# Nanobody design against RaiA

The target was the ribosome-associated translation inhibitor RaiA: MKVIELIGFDDFEVETIEDVKRKMMPLADKYSKIFGTENIQSFRLAIETFKKDGGKDTHELTMSINTTKGDFRVKKQGWELLDLVDEVESVMERQIREKKERELKQREGRNA

Starting nanobody, numbered sequentially along the chain: EVQLVESGGGLVQAGGSLRLSCVASGITDSGSSRAWYRQPPGNERDWVATIYGDILFYADSVKGRFTVSRDNAKNTLYLQMNSLEPEDTATYYCWDDSEKIWGQGTLVTVSS

Computed backbone of the complex, before any changes:
Amino acid sequence: MKVIELIGFDDFEVETIEDVKRKMMPLADKYSKIFGTENIQSFRLAIETFKKDGGKDTHELTMSINTTKGDFRVKKQGWELLDLVDEVESVMERQIREKKERELKQREGRNA
Amino acid sequence: EVQLVESGGGLVQAGGSLRLSCVASGITDSGSSRAWYRQPPGNERDWVATIYGDILFYADSVKGRFTVSRDNAKNTLYLQMNSLEPEDTATYYCWDDSEKIWGQGTLVTVSS
């Protein structure tokens, strides 16, 4: 079972919310395979919108994955929500890969 | 003909529970995104919860209190609402993303 929390998206247009969900669907499957579904405690996407007089609204998007073996959090700011989703996804993948590589190196150092 | 019909709304005291139903007809894609939205009096329509394939999505304001589910044999979407609060007062609408249609809505009133 996979539950994704979308925080701060209540006011967005239907098509925008559906586009975000469409982008999140494959990520839920991928991270369940990487960590094991039982080990994922939460998977959250949070948005904060900053209204700017005379300018475009700015969004701050935070993607968080909490697991029994560690937590990952990525935050990005910008104007285009769907681009931000892609950006936080890319950074999240890199952070997960880098942590896994560090843990492997630590194990090899202990055994060597 | 494609149609969504909500039912189960009514008057309930704060702290109470209600179960909403949305019966779909003419929609054959059981894996499509199907969602609950709500429109509080005098306000815009807000997203509440979605079931999309095996993935559940919840707005932060209802997480832990509401549960979305689906009975494919009856082609019915459910919203179990627990620990209801006066701010949950709204007309609740069903949405199907594949057909891009709304139901007629069912009114939920939560009194203090």

All structures and outcomes below came from computational prediction, and none was measured at the bench.

Round 1. Ala59Pro, in the binder's CDR2, raised the predicted affinity. Both alanine and proline only grazed target Leu6 and Asp10. An unfavorable approach between binder Asp46 and target Asp11 disappeared, and proline may also have stiffened the backbone, but its own contacts did not explain the gain. This design became the template, the best so far and the basis for further replacements.

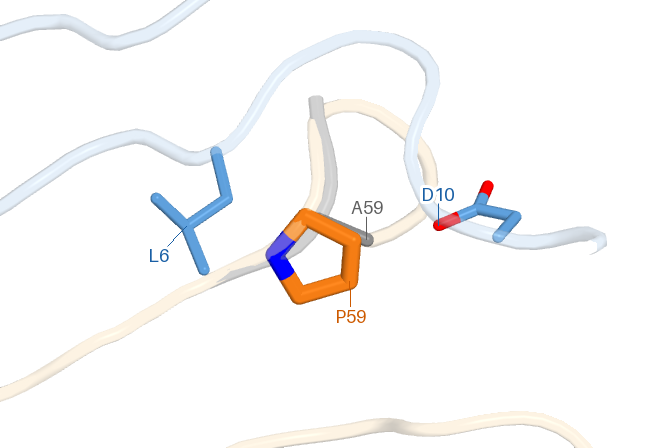
Ala59Pro beside target Leu6 and Asp10, with the old side chain in gray, the new one in orange and target residues in blue. Only one of the repeated predictions is pictured each time, with dashes for its possible hydrogen bonds; the discussion ignores those that don't recur across predictions.

Round 2. The CDR2 replacement Asp54Phe was predicted to be very damaging. Aspartate had rested against target Met1, whereas the ring reached target Ser32 and Thr37. Neighboring binder Ile55 lost touch with target Lys2 and Met25, suggesting that the bulkier residue had disturbed the loop. The template was kept.

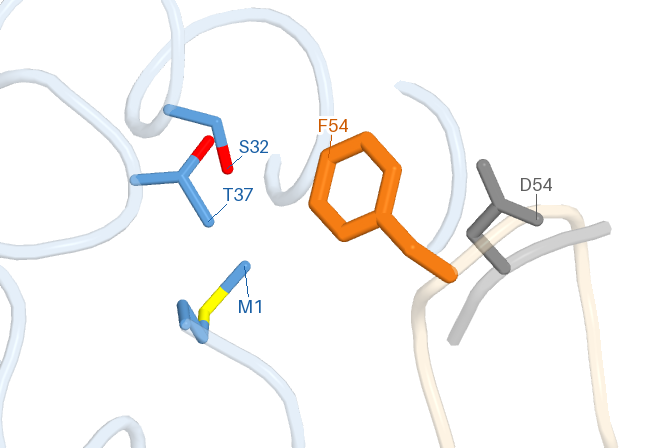
Asp54Phe with target Met1, Ser32 and Thr37.

Round 3. With Phe57Met, also in CDR2, the modelled interaction got stronger. Phenylalanine had lain between Ile4 and Leu6 on a target strand and Lys21, Met24 and Met25 on the helical side. Methionine kept these partners except Leu6, and binder Trp95 gained contact with target Glu18. A flexible hydrophobic chain probably fitted this groove more easily than a rigid ring. Met57 was carried forward.

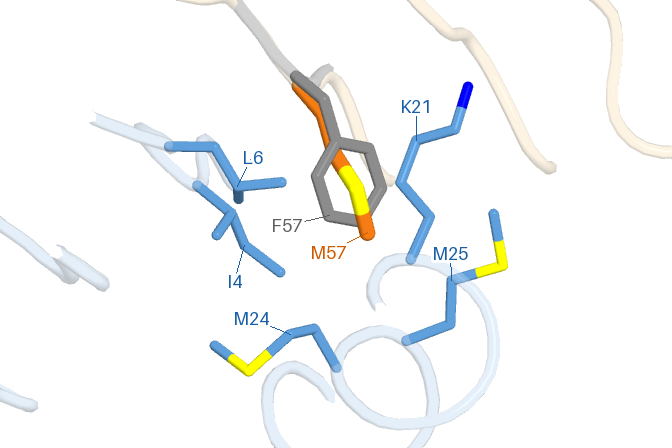
Phe57Met among target Ile4, Leu6, Lys21, Met24 and Met25.

Round 4. Ala35Ser, in CDR1, was predicted to stabilize the complex. Alanine had only brushed the target helix at Glu18 and Lys21, while serine formed a hydrogen bond to Lys21. Binder Met57 also came into contact with target Leu6. The hydroxyl seemed to give the lysine a polar partner while adding little bulk, and Ser35 joined the template.

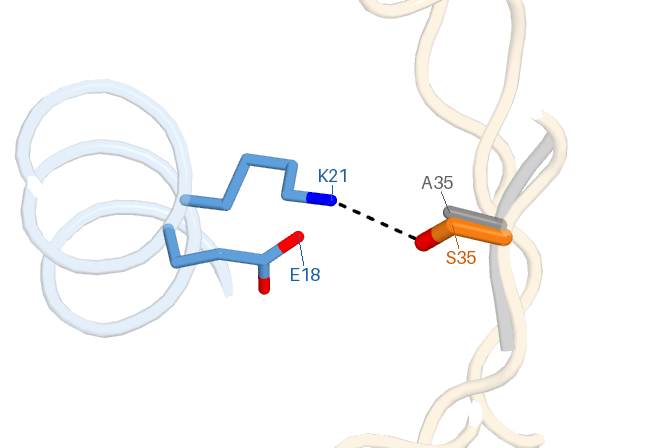
Ala35Ser near target Glu18 and Lys21.

Round 5. Asp54Leu, in CDR2, made the predicted affinity much lower. In the current template, Asp54 lay against target Met1 and Lys2 and held Lys2 through both a backbone hydrogen bond and a salt bridge. Leucine retained only the backbone bond. Removing the charge relieved an unfavorable approach to target Asp29, but this apparently could not offset the losses. Asp54 stayed.

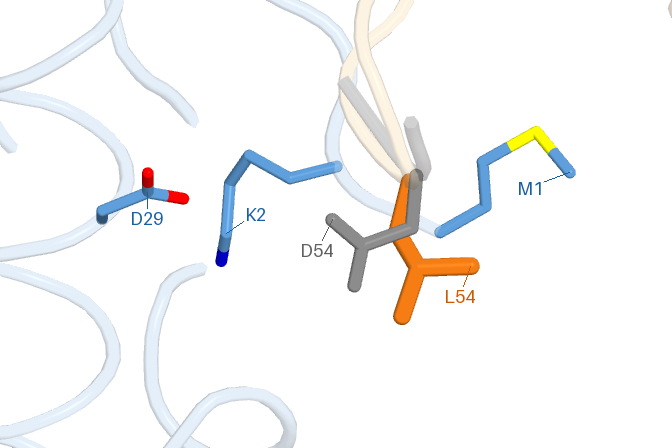
Asp54Leu with target Met1, Lys2 and Asp29.

Round 6. The CDR1 replacement Gly31Asp was predicted to be harmless, with no clear benefit. Neither residue touched the target consistently, so the added charge presumably had little to act on. The template was unchanged.

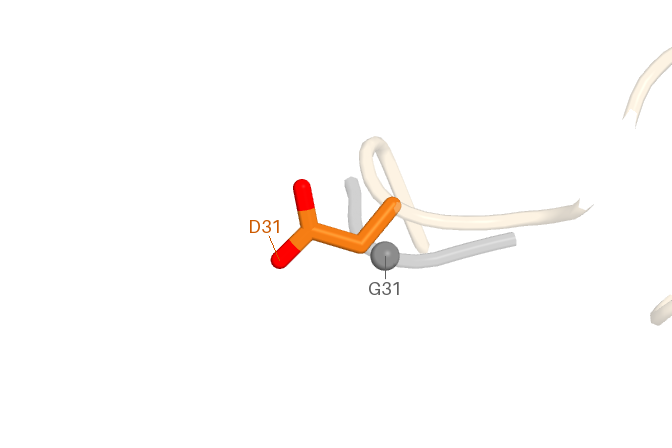
Gly31Asp, with no target residue close enough to be drawn.

Round 7. Asp54Glu, in CDR2, was predicted to destabilize the complex severely. Glutamate preserved the salt bridge to target Lys2 but lost the backbone hydrogen bond and the close fit against Met1 and Lys2. A new salt bridge from binder Lys63 to target Glu5 did not compensate. Charge alone therefore seemed insufficient, and aspartate's shorter reach probably let the side chain and backbone engage together. The replacement was dropped.

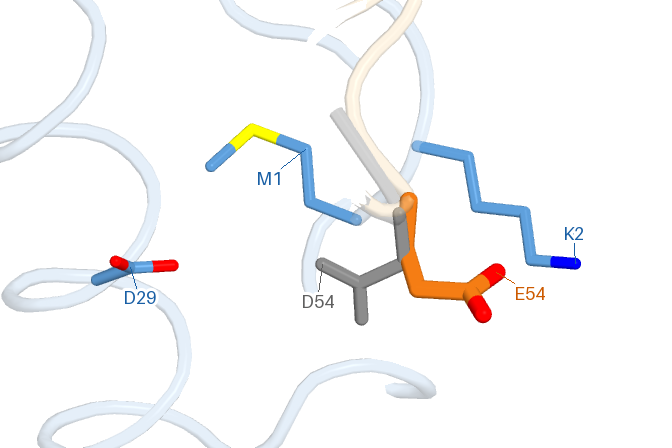
Asp54Glu with target Met1, Lys2 and Asp29.

Round 8. Ser35Tyr, in CDR1, was predicted to be very harmful. Serine had hydrogen-bonded to target Lys21, but the tyrosine variant could not be placed reliably on the target, so its contacts were unknown. Since both alanine and serine had fitted here, the large ring probably lacked room against the helix. Ser35 remained.

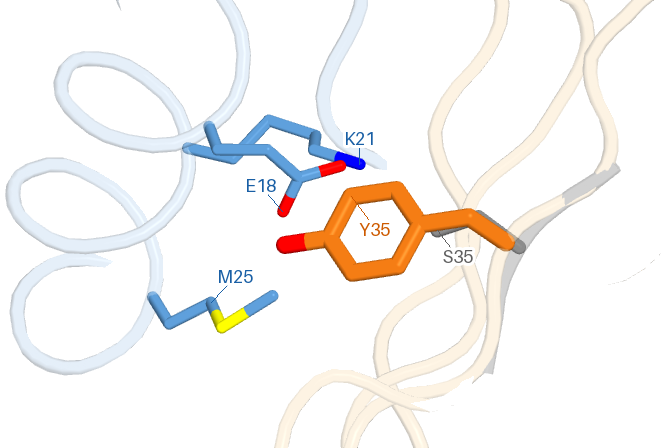
Ser35Tyr laid onto the earlier design's pose, with target Glu18, Lys21 and Met25.

Round 9. After Asp97Phe in CDR3, the modelled interaction got much weaker. Aspartate had formed a salt bridge with Arg22 on the target helix, despite lying near the acidic Glu18. Phenylalanine leaned against Arg22 but offered no countercharge. The salt bridge was apparently worth more than the repulsion that accompanied it, and Asp97 was retained.

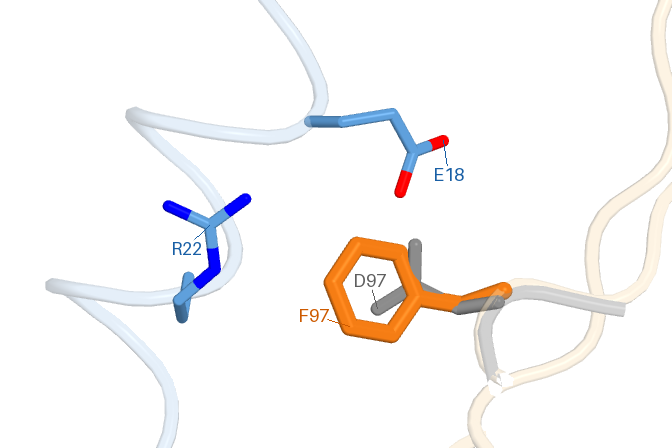
Asp97Phe beside target Glu18 and Arg22.

Round 10. Met57Asp, in CDR2, lowered the predicted affinity sharply. Methionine had nestled among target Ile4, Leu6, Lys21 and Met25, whereas the variant yielded no trustworthy binding arrangement. A short, charged side chain would fill this largely hydrophobic groove poorly and be costly to strip of water, even with a lysine nearby. The template stood.

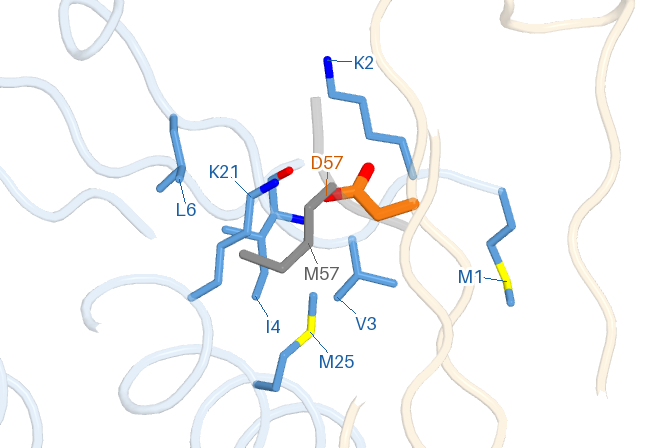
Met57Asp with target Met1, Lys2, Val3, Ile4, Leu6, Lys21 and Met25.

Round 11. The CDR2 replacement Tyr58Asn was predicted to be harmful. Asparagine kept the backbone hydrogen bonds to Ile4 and Leu6 on the target strand but lost tyrosine's contact with Val3. Binder Asp54 and Leu56 also came away from target Met1, and binder Ile55 from target Ile4. The ring may have helped seat this whole stretch, and Tyr58 was kept.

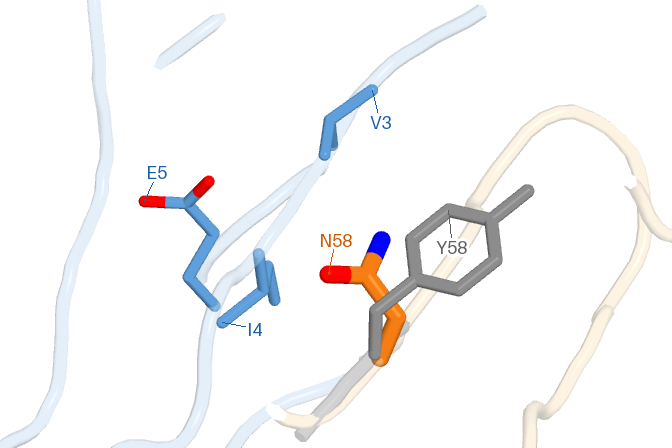
Tyr58Asn alongside target Val3, Ile4 and Glu5.

Round 12. Ser35Ala in CDR1, combined with Leu56Thr and Met57Asp in CDR2, was predicted to be highly damaging. No dependable arrangement of the complex emerged. In the template, Ser35 had bonded to target Lys21 and Met57 had filled the groove, while Leu56 had touched target Met1 and Val3 and paired its backbone with Lys2 and Ile4. Met57Asp alone had already caused a similar collapse, so the effect of Leu56Thr could not be judged. None was adopted.

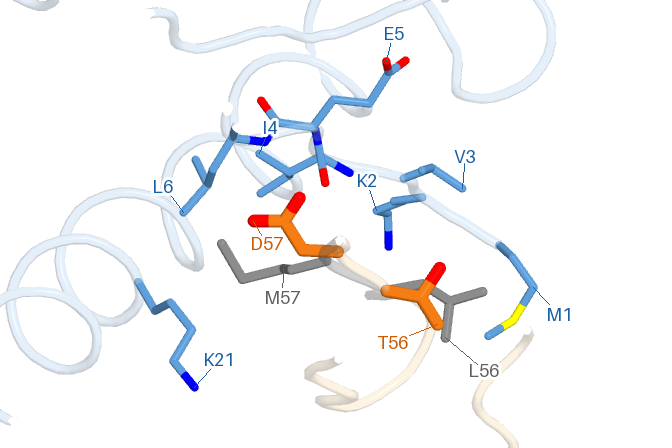
Met57Asp and Leu56Thr laid onto the earlier design's pose, with target Met1 through Leu6 and Lys21.

Round 13. With Asp54Trp in CDR2, predicted affinity was far lower. Tryptophan still touched target Met1 and Lys2 and extended to Ser32 and Thr37, but it lost the salt bridge and backbone bond to Lys2. As with phenylalanine, binder Ile55 separated from target Lys2 and Met25. Extra surface seemed a poor substitute for a short acidic side chain, and the template was unchanged.

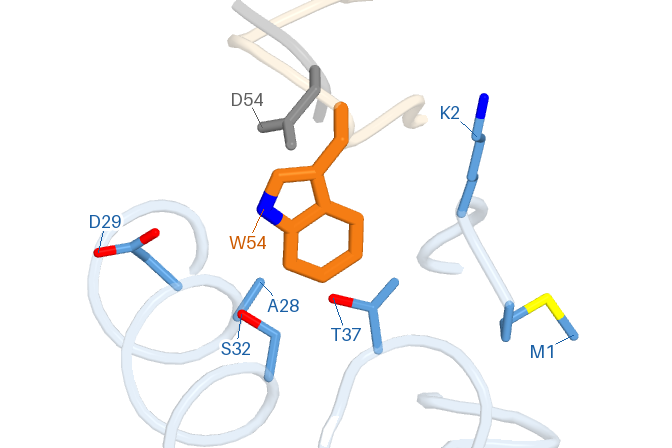
Asp54Trp with target Met1, Lys2, Ala28, Asp29, Ser32 and Thr37.

Round 14. Trp95Pro, in CDR3, greatly weakened the modelled interaction. Tryptophan had only skimmed target Glu18, and proline made no lasting contact. However, binder Asp97 lost its salt bridge to target Arg22, and binder Glu99 moved near the similarly charged target Glu18. Proline had probably reshaped the loop, making the cost largely indirect. Trp95 stayed.

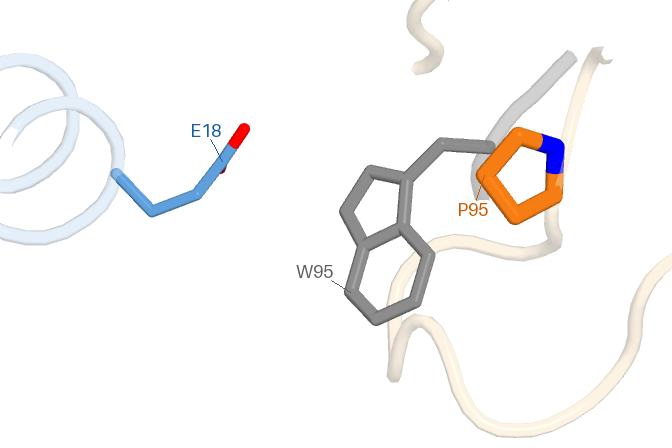
Trp95Pro near target Glu18.

Round 15. Together, the CDR2 replacements Ile51Ser, Tyr52Ser and Gly53Arg were predicted to be advantageous. Position 51 gave up a marginal contact with target Met1, and Ser52 touched target Met25 as tyrosine had. Where glycine had only grazed Met1, Arg53 formed a salt bridge with Asp29 on the target helix, though it also approached the positive Lys2. Binder Leu56 and Met57 lost contact with target Val3 and Leu6, respectively. The salt bridge was a plausible contributor, but no replacement was tested alone. All three entered the template.

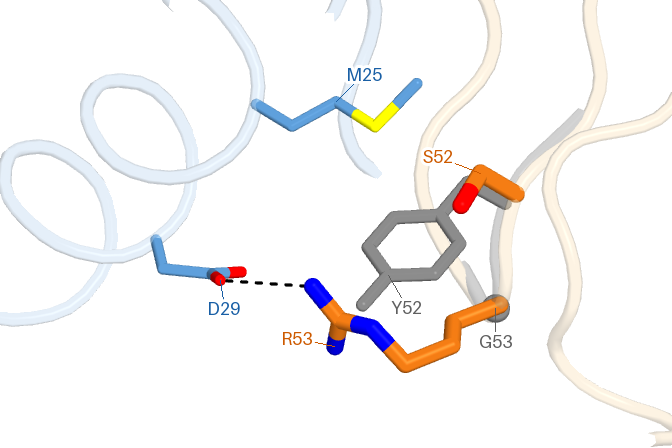
Gly53Arg and Tyr52Ser with target Met25 and Asp29.

Round 16. Tyr58His, in CDR2, gave a lower predicted affinity. Histidine maintained the backbone bonds to target Ile4 and Leu6, but its side chain lay against Glu5 instead of Val3. Binder Asp60 lost its hydrogen bonds to the backbone of target Leu6 and Gly8, and binder Asp54 left target Met1. The smaller, more polar ring seemed to seat the segment less well, so Tyr58 remained.

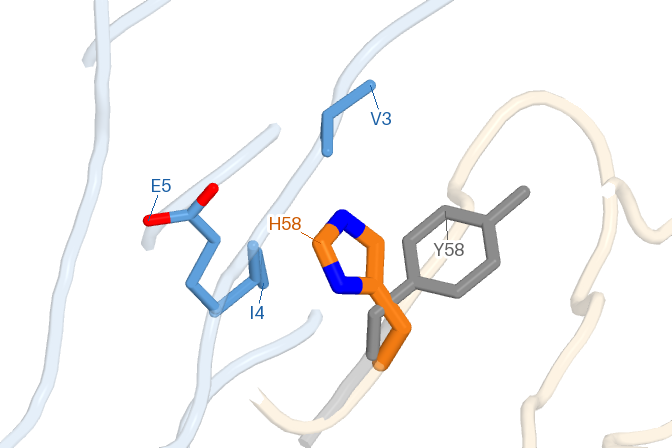
Tyr58His alongside target Val3, Ile4 and Glu5.

Round 17. Tyr58Val, at the same CDR2 position, was predicted to destabilize the complex greatly. Valine also kept the backbone bonds while trading target Val3 for Glu5. Binder Asp54 again left target Met1, and binder Asp60 lost its backbone bond to target Leu6. Every replacement here had lost Val3, suggesting that tyrosine's reach mattered, although the contacts did not explain why valine fared worst. It was not adopted.

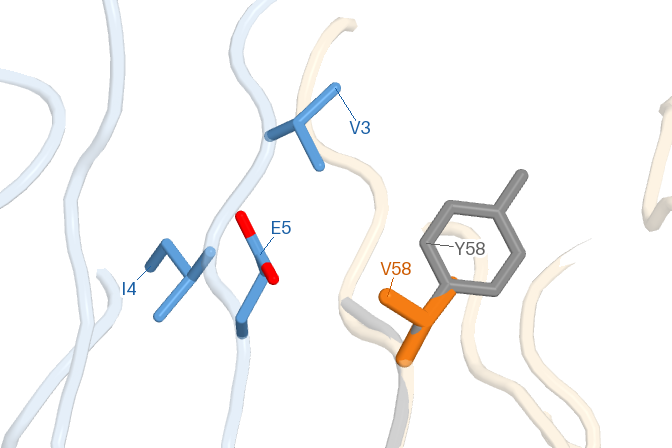
Tyr58Val alongside target Val3, Ile4 and Glu5.

The best design was the template from round 15, carrying Ala35Ser, Ile51Ser, Tyr52Ser, Gly53Arg, Phe57Met and Ala59Pro. Its interface was modelled with confidence, and its predicted affinity was much higher than at the start.

Final sequence: EVQLVESGGGLVQAGGSLRLSCVASGITDSGSSRSWYRQPPGNERDWVATSSRDILMYPDSVKGRFTVSRDNAKNTLYLQMNSLEPEDTATYYCWDDSEKIWGQGTLVTVSS

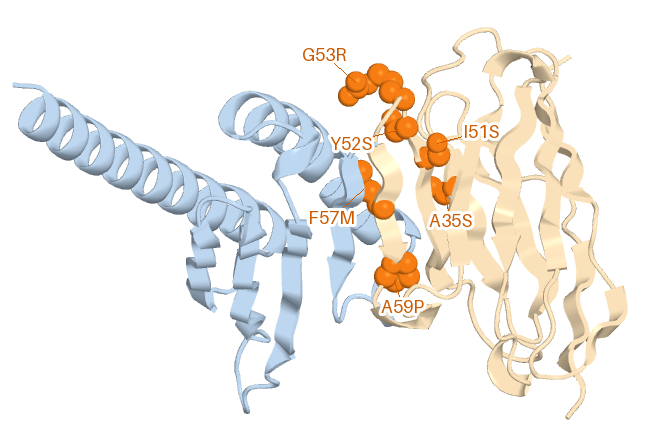
The whole final complex, with the target in pale blue, the binder in pale orange and the side chains that differ from the start as orange spheres.

Overall, the predictions favored a binder whose CDR2 paired its backbone with the target strand at Lys2, Ile4 and Leu6. Along that segment, they preferred a short acid at position 54 for target Lys2, a flexible hydrophobic methionine at 57 for the groove by target Ile4, Lys21 and Met25, and tyrosine at 58 against target Val3. Proline was favored at 59, as was arginine at 53 facing target Asp29, though the latter was tested only with serines at 51 and 52.

Against the target helix, the predictions favored a small hydroxyl at binder position 35 for Lys21 and an acid at 97 for Arg22. The framework residues Tyr37, Trp47 and Trp102 supplied untested aromatic contacts around target Leu6, Val14 and Ile17. The changes to avoid, by these predictions, were a longer or uncharged residue at 54, aspartate at 57, a smaller side chain at 58, a large ring at 35, proline at 95 and loss of the negative charge at 97.